Scientist: A glutamate on the target has a binder arginine, leucine, tyrosine and even another glutamate gathered around it. It belongs to a GIY-YIG nuclease family protein from a Rhodospirillales bacterium, and facing it is a 64-residue minibinder.

The target is: MALFGRGNDAPPVYAEPQDPKWVRASSGHFHRLVHIDPEEEGLSRASGVYVIWHSGVKPGWVYAGRSNDLATALHEAGNSDDIMSYEVHGGLFVTWALVKEEFQNGVLKYLTDTMRPHIANPAAAKIDDYPVPVLPPGSTG

The starting design is: DLKEILSERYLGPDATEEDVMEAVRLARREGAPLLRFLYRTLWQSGRMRLFRRAYRRVEEEEAQ

Backbone model:
């Protein structure tokens, strides 16, 4: 099962996507951005990646980011006109995964390339880390 | 100015859950700039629990 023939002269081109353990509310549903209490969810100074999307007739990915303080990141999302413009299009949902800091850029690169969120994250546009494949929210139930 | 109406009529320091529900209804009709202003005002004043309760109740009313 060699990916690049004999001799390991090149890095692996791909890896199987990992489940980063996207968090759901105790109800089993994903949190609504306007409902979540990030501090009660333990997100003060929590480090990881997060994803925001909207539901409705034409659902879509809205934003993806990383932060060393997820609580502040989620509050800043609620303070964004661009992100909040999607609340009236079926409601905004949010999840996160506590990905180790050294992998966060790679995960965010992968999410950005595969999800193509409506709102660009300027920090993500500057990532040249190798993508770290992860399953998107909702793919494991 | 709708932001002034929200601040003066609905979002004073003694705002009740019902006051914030009316602010939520107005902001949902008017769009993202007013929604963001409402969120920020309640976040900066430490009233996010009130905001979340009011928002959920408005959604429940609209779903019935």

How do they meet?

Colleague: That glutamate is Glu87, which forms a salt bridge with Arg28 in binder helix 2. Binder helix 3 lies along the target from His75 to Glu87, while helix 4 covers the stretch from Arg32 to Glu40. All structures and outcomes here are computed rather than measured, with changes in binding judged by how a structure prediction model scores each interface.

Scientist: What does E59F do in binder helix 4?

Colleague: Predicted affinity falls, so the start remains the working design. Glu59 forms a salt bridge with target Arg32 and a hydrogen bond to target His35, despite sitting near the like charge of Glu87. Phenylalanine removes that repulsion but can supply neither bond, which may be why this mutant cannot be placed reliably.

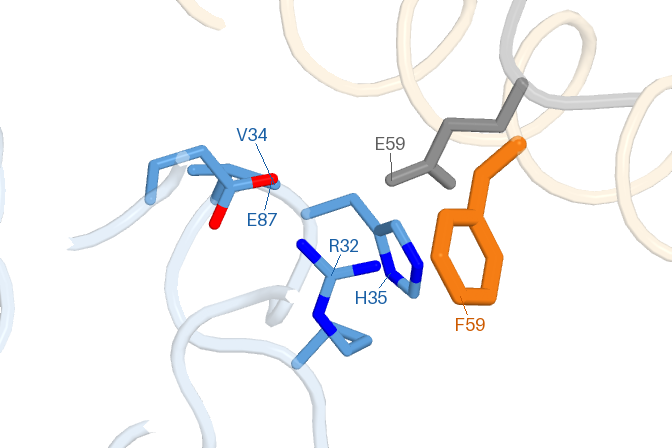
E59F is shown with the old side chain in gray, the new one in orange, and target Arg32, Val34, His35 and Glu87 in blue. Each close-up shows one of several predicted models, with close polar atoms joined by dashes; the text goes by what most predictions agree on, which may be fewer bonds.

Scientist: And L35I, in helix 3?

Colleague: Predicted binding is essentially unchanged, and leucine stays. Either side chain rests against target Glu87. Elsewhere, binder Arg36 gains contact with target Met84, while binder Tyr39 and Arg40 lose their packing against target His75 and Asn79, respectively. These shifts may roughly cancel.

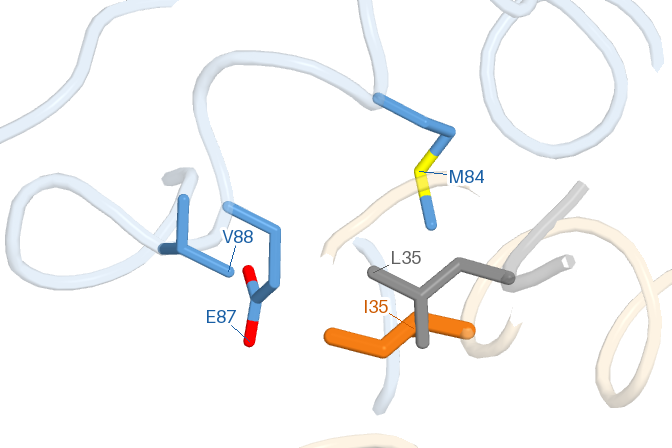
L35I is shown beside target Met84, Glu87 and Val88.

Scientist: How does L35M compare?

Colleague: It is inferior by the score. Leucine lies against target Glu87, but the methionine mutant has no dependable arrangement from which to read contacts. A longer, more flexible chain may fill that space less well.

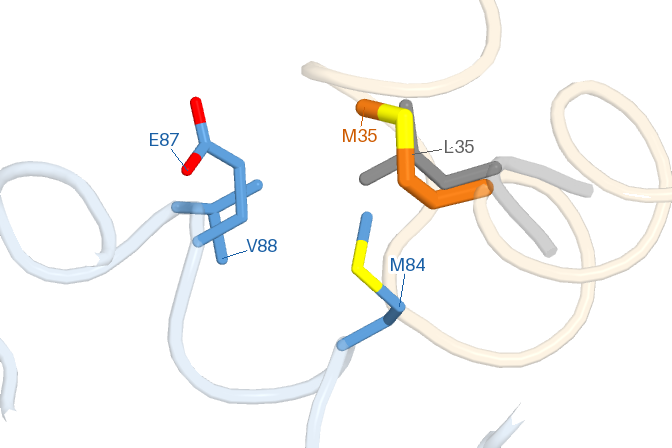
Target Met84, Glu87 and Val88 accompany the L35M edit.

Scientist: What about R56A, in helix 4?

Colleague: The modelled interaction gets weaker. Binder Arg56 lies against target His35, and alanine is probably too short to provide that surface, though the mutant's placement is uncertain. An arginine can contribute packing even where it makes no salt bridge.

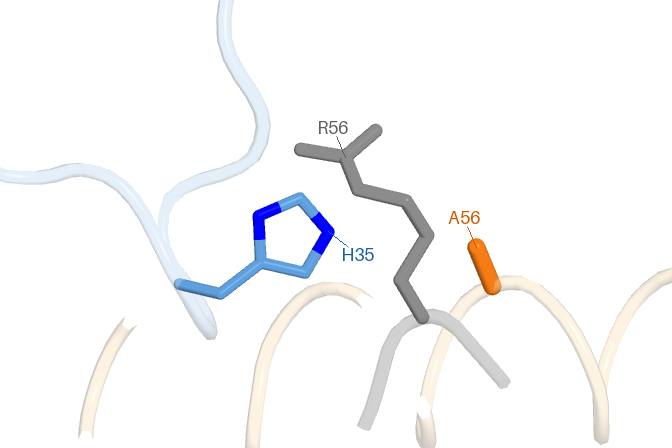
R56A appears next to target His35.

Scientist: What happens with P33Y, in helix 3?

Colleague: Predicted binding is improved, and this mutant becomes the working design. Proline only grazes target Asp81, and tyrosine does the same, so the contacts do not explain the gain. An effect on the helix itself is possible, but that is conjecture.

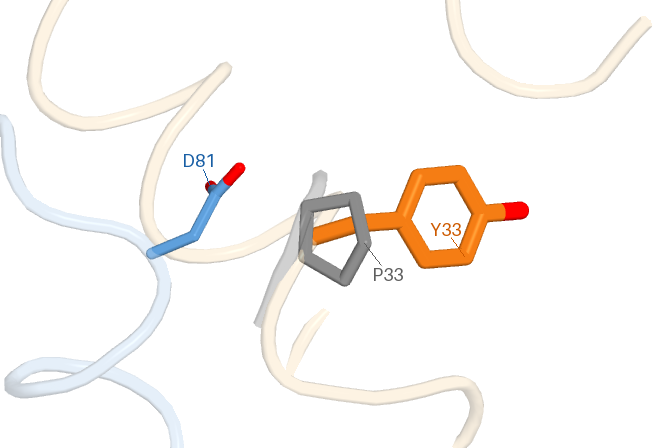
P33Y is drawn with target Asp81.

Scientist: With Tyr33 in place, how does W43K fare, further along that helix?

Colleague: Predicted binding is reduced. Binder Trp43 spreads its rings against target His75 and Asn79. The lysine mutant has no clear position on the target, and I suspect a thin, charged chain is a poor substitute for that broad surface.

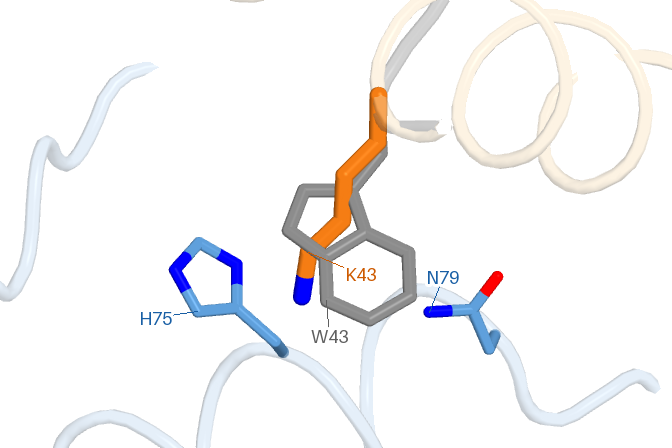
W43K is overlaid on the earlier design's pose, with target His75 and Asn79.

Scientist: Over in helix 4, what does Y55N give?

Colleague: A large fall in predicted affinity. Binder Tyr55 nestles against target Val34 and Glu87 and hydrogen bonds to the latter, linking the two stretches of the site. Asparagine is polar but probably too short to span them, and the resulting complex is too uncertain to interpret.

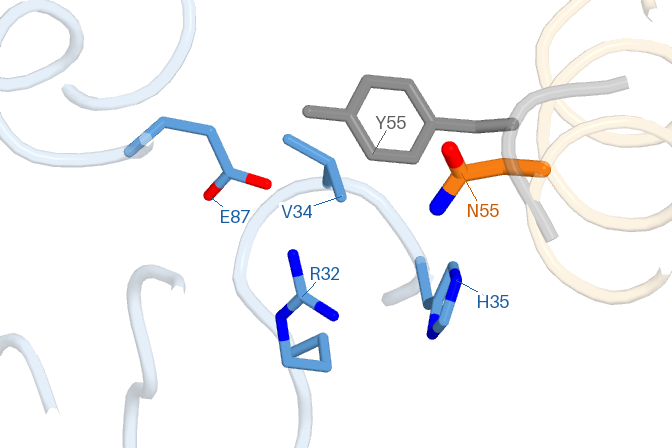
Y55N is shown among target Arg32, Val34, His35 and Glu87.

Scientist: What is the result of E59V?

Colleague: This mutant is far inferior by the score. Valine has no way to reproduce the bonds from Glu59 to target Arg32 and His35, and its branching near the backbone is less suited to a helix. Either could contribute, but no trustworthy arrangement emerges to show new contacts.

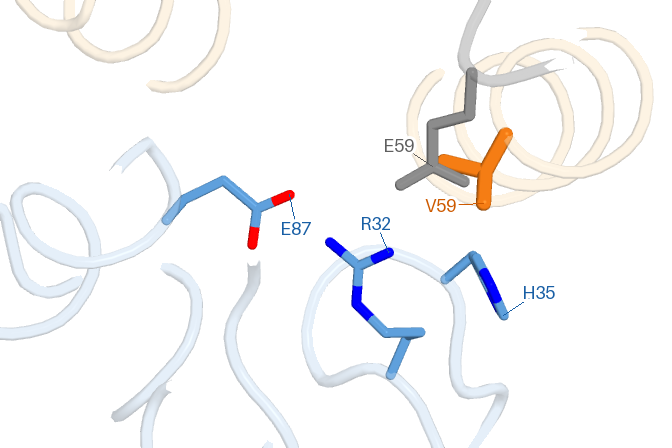
E59V appears with target Arg32, His35 and Glu87.

Scientist: And Y55M?

Colleague: The modelled interaction gets much weaker, and the binder's placement is unresolved. Methionine could in principle cover target Val34, but it lacks tyrosine's ring and the hydroxyl that bonds to target Glu87. Taken with asparagine, this suggests that neither polarity nor hydrophobic bulk alone is enough here.

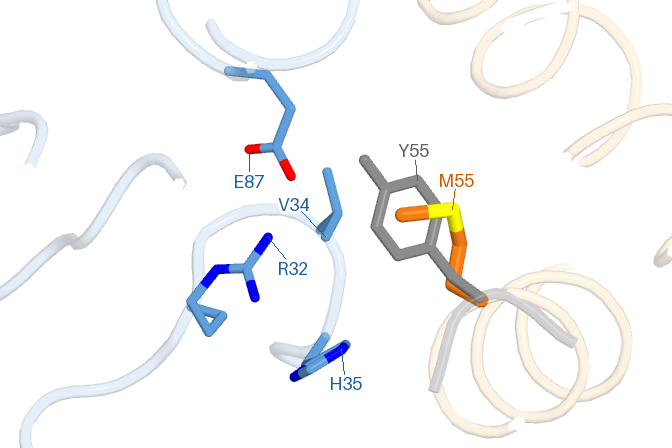
Target Arg32, Val34, His35 and Glu87 are drawn around Y55M.

Scientist: How does E59W come out?

Colleague: Predicted affinity falls sharply. Tryptophan puts a bulky, neutral ring system where a carboxylate pairs with target Arg32 and His35. Its own contacts cannot be assigned, but with both large and small hydrophobic residues losing ground, the missing polar bonds look a likelier cause than size.

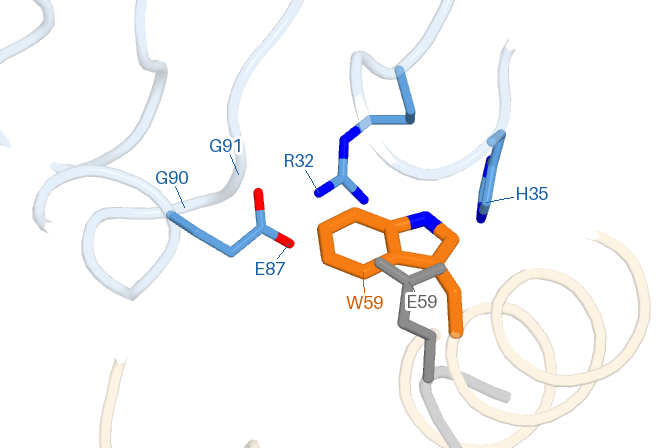
E59W is shown with target Arg32, His35, Glu87, Gly90 and Gly91.

Scientist: Back in helix 3, what about L35V?

Colleague: Predicted binding is reduced, with no reliable picture of the complex. Valine may be too short to meet target Glu87 as leucine does. Since isoleucine is tolerated and methionine is not, the position seems to prefer a branched chain of leucine's size.

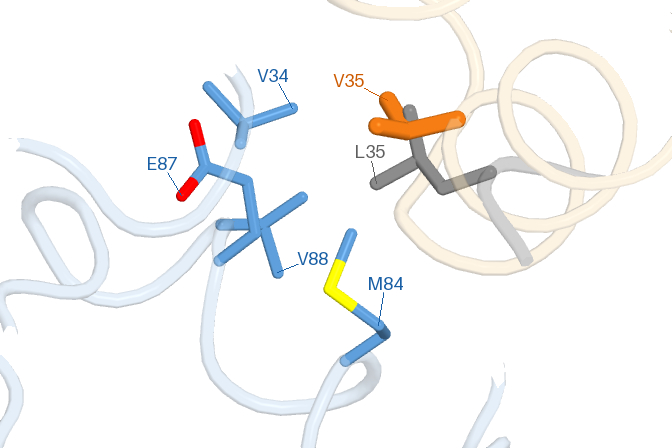
L35V is pictured alongside target Val34, Met84, Glu87 and Val88.

Scientist: Where does W43N stand?

Colleague: It is inferior to the working design by the score. Asparagine offers much less surface than tryptophan lays against target His75 and Asn79, and how this mutant sits is unclear. Like lysine, it suggests that polar target residues do not necessarily call for a polar partner.

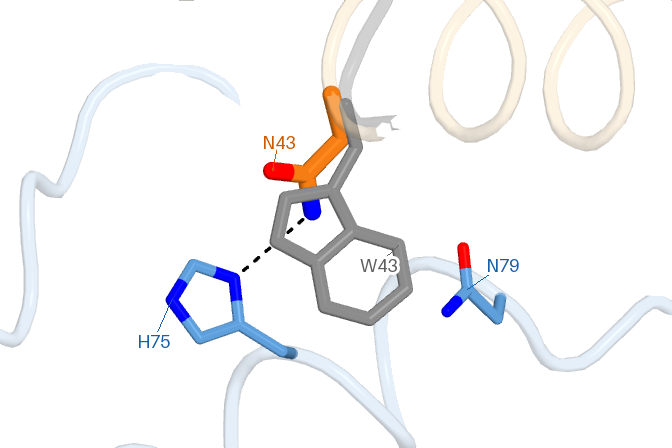
W43N is drawn beside target His75 and Asn79.

Scientist: What follows from E59P?

Colleague: The modelled interaction becomes far weaker, and its geometry is doubtful. Proline gives up the carboxylate that engages target Arg32 and His35, as every replacement here does. It also lacks a backbone amide hydrogen, so it may disturb helix 4.

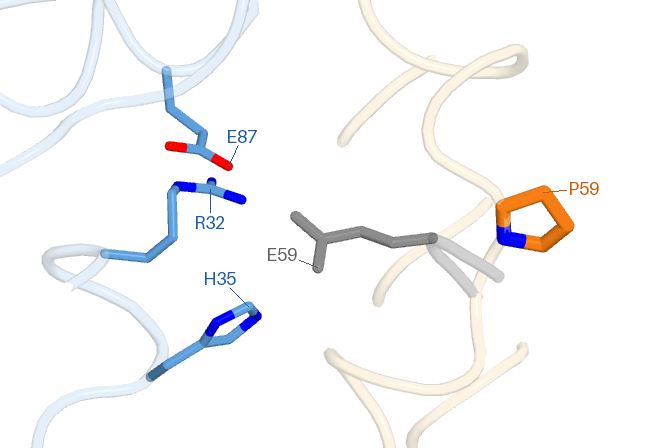
E59P is laid onto the earlier design's pose, near target Arg32, His35 and Glu87.

Scientist: And R52L, in the same helix?

Colleague: Predicted binding is greatly reduced, so the working design still carries only P33Y. Binder Arg52 lies against target His35 and Asp37 and forms a salt bridge with that aspartate. Leucine has neither the charge nor the reach, a plausible explanation, although its contacts cannot be established.

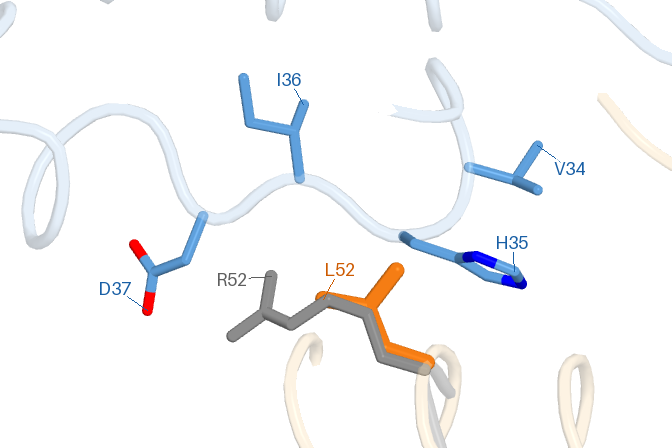
R52L is superimposed on the earlier design's pose, with target Val34, His35, Ile36 and Asp37.

Scientist: What does R36H do in helix 3?

Colleague: Predicted affinity rises, and the edit joins the working design. Binder Arg36 runs along target Asn79, Ser80 and Asp81, with a salt bridge to Asp81. Histidine gives up that bridge and settles against Asp81 and Met84. Contact between its compact ring and the target methionine may compensate.

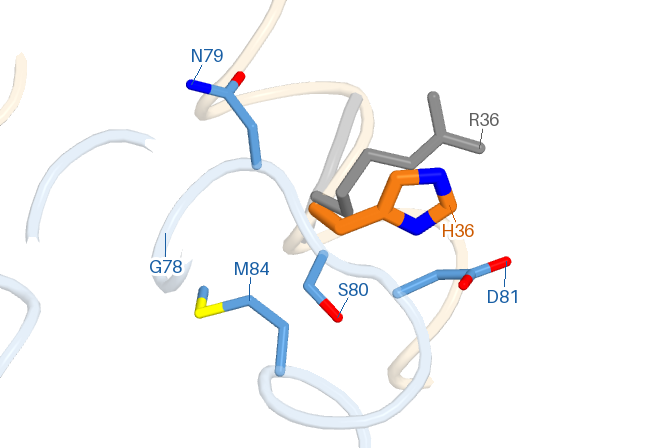
R36H appears with target Gly78, Asn79, Ser80, Asp81 and Met84.

Scientist: How about R40H, one helical turn along?

Colleague: It is far superior by the score and is carried forward too. Binder Arg40 hydrogen bonds to target Asn79 in the starting design, but by this stage it hardly reaches that residue. Histidine both rests against Asn79 and hydrogen bonds to it. The shorter, stiffer side chain may hold its polar group at a more suitable distance.

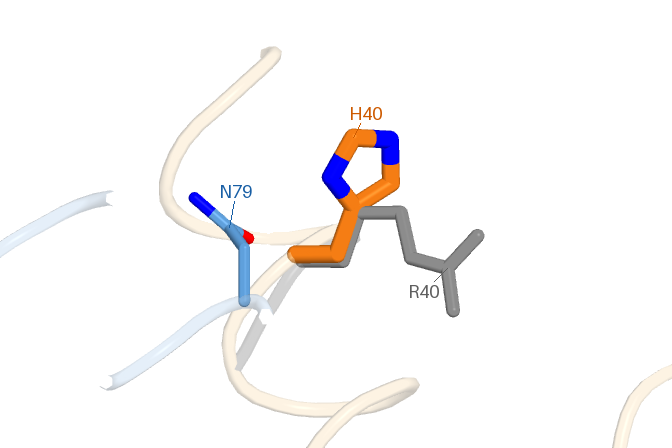
R40H is shown facing target Asn79.

Scientist: What if H36R now restores the original residue there?

Colleague: Predicted binding is about the same, so His36 stays. In the working design, His36 now contacts target Asn79, Ser80, Asp81 and Met84, with a hydrogen bond to Asp81. Arginine touches the same residues and makes a salt bridge instead, while binder His40 loses its packing against Asn79. Histidine's earlier advantage at position 36 therefore seems to depend on its neighbours.

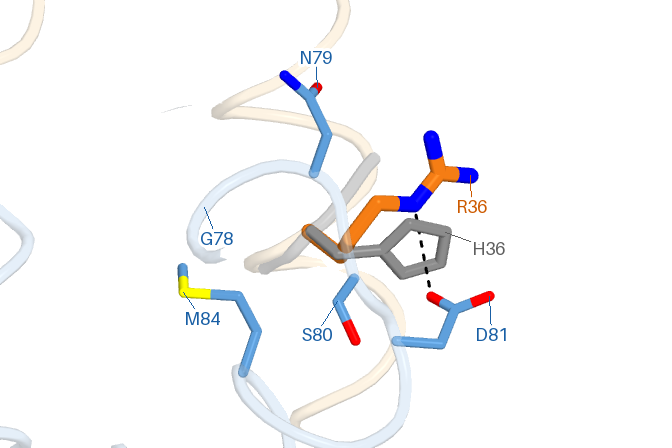
H36R is drawn among target Gly78, Asn79, Ser80, Asp81 and Met84.

Scientist: Which design is best overall?

Colleague: The P33Y/R36H/R40H mutant. Its predicted binding is greatly improved over the start, and its interface is modelled with confidence.

Its sequence is: DLKEILSERYLGPDATEEDVMEAVRLARREGAYLLHFLYHTLWQSGRMRLFRRAYRRVEEEEAQ

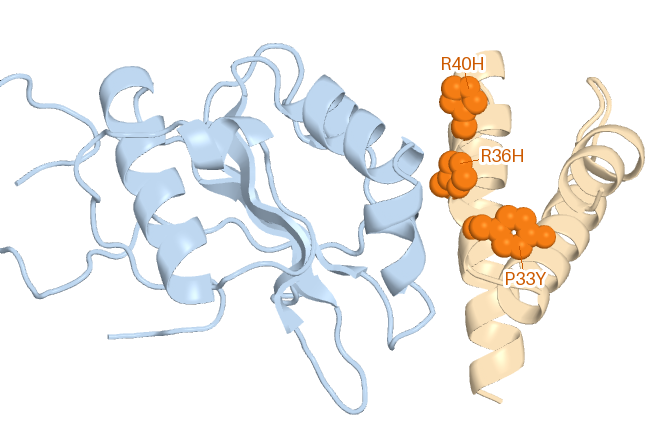
The whole final complex is shown with the target in pale blue, the binder in pale orange, and the P33Y/R36H/R40H side chains as orange spheres.

Scientist: So what does this target want from a binder?

Colleague: On binder helix 4, the predictions favor matched charges: arginine at 52 for target Asp37, and glutamate at 59 for target Arg32 and His35, even with Glu87 nearby. Between them, they favor tyrosine at 55 to link target Val34 and Glu87, and a long side chain such as arginine at 56 against His35.

On helix 3, they favor leucine or isoleucine at 35, tryptophan at 43 against target His75, and especially histidine at 40 to hydrogen bond with target Asn79. With His40 present, either histidine or arginine at 36 serves target Asp81 and Met84. Tyrosine is preferred to proline at 33, for reasons the contacts leave open. Binder Arg28, Ala32, Tyr39 and Phe51 also line the final interface, but no edit tests them.

The largest predicted losses come from replacing Arg52 or Glu59 with nonpolar residues and from trading Tyr55 for asparagine or methionine. The predictions also argue against trimming Arg56 to alanine, exchanging Trp43 for a smaller polar or charged residue, and putting valine or methionine at 35.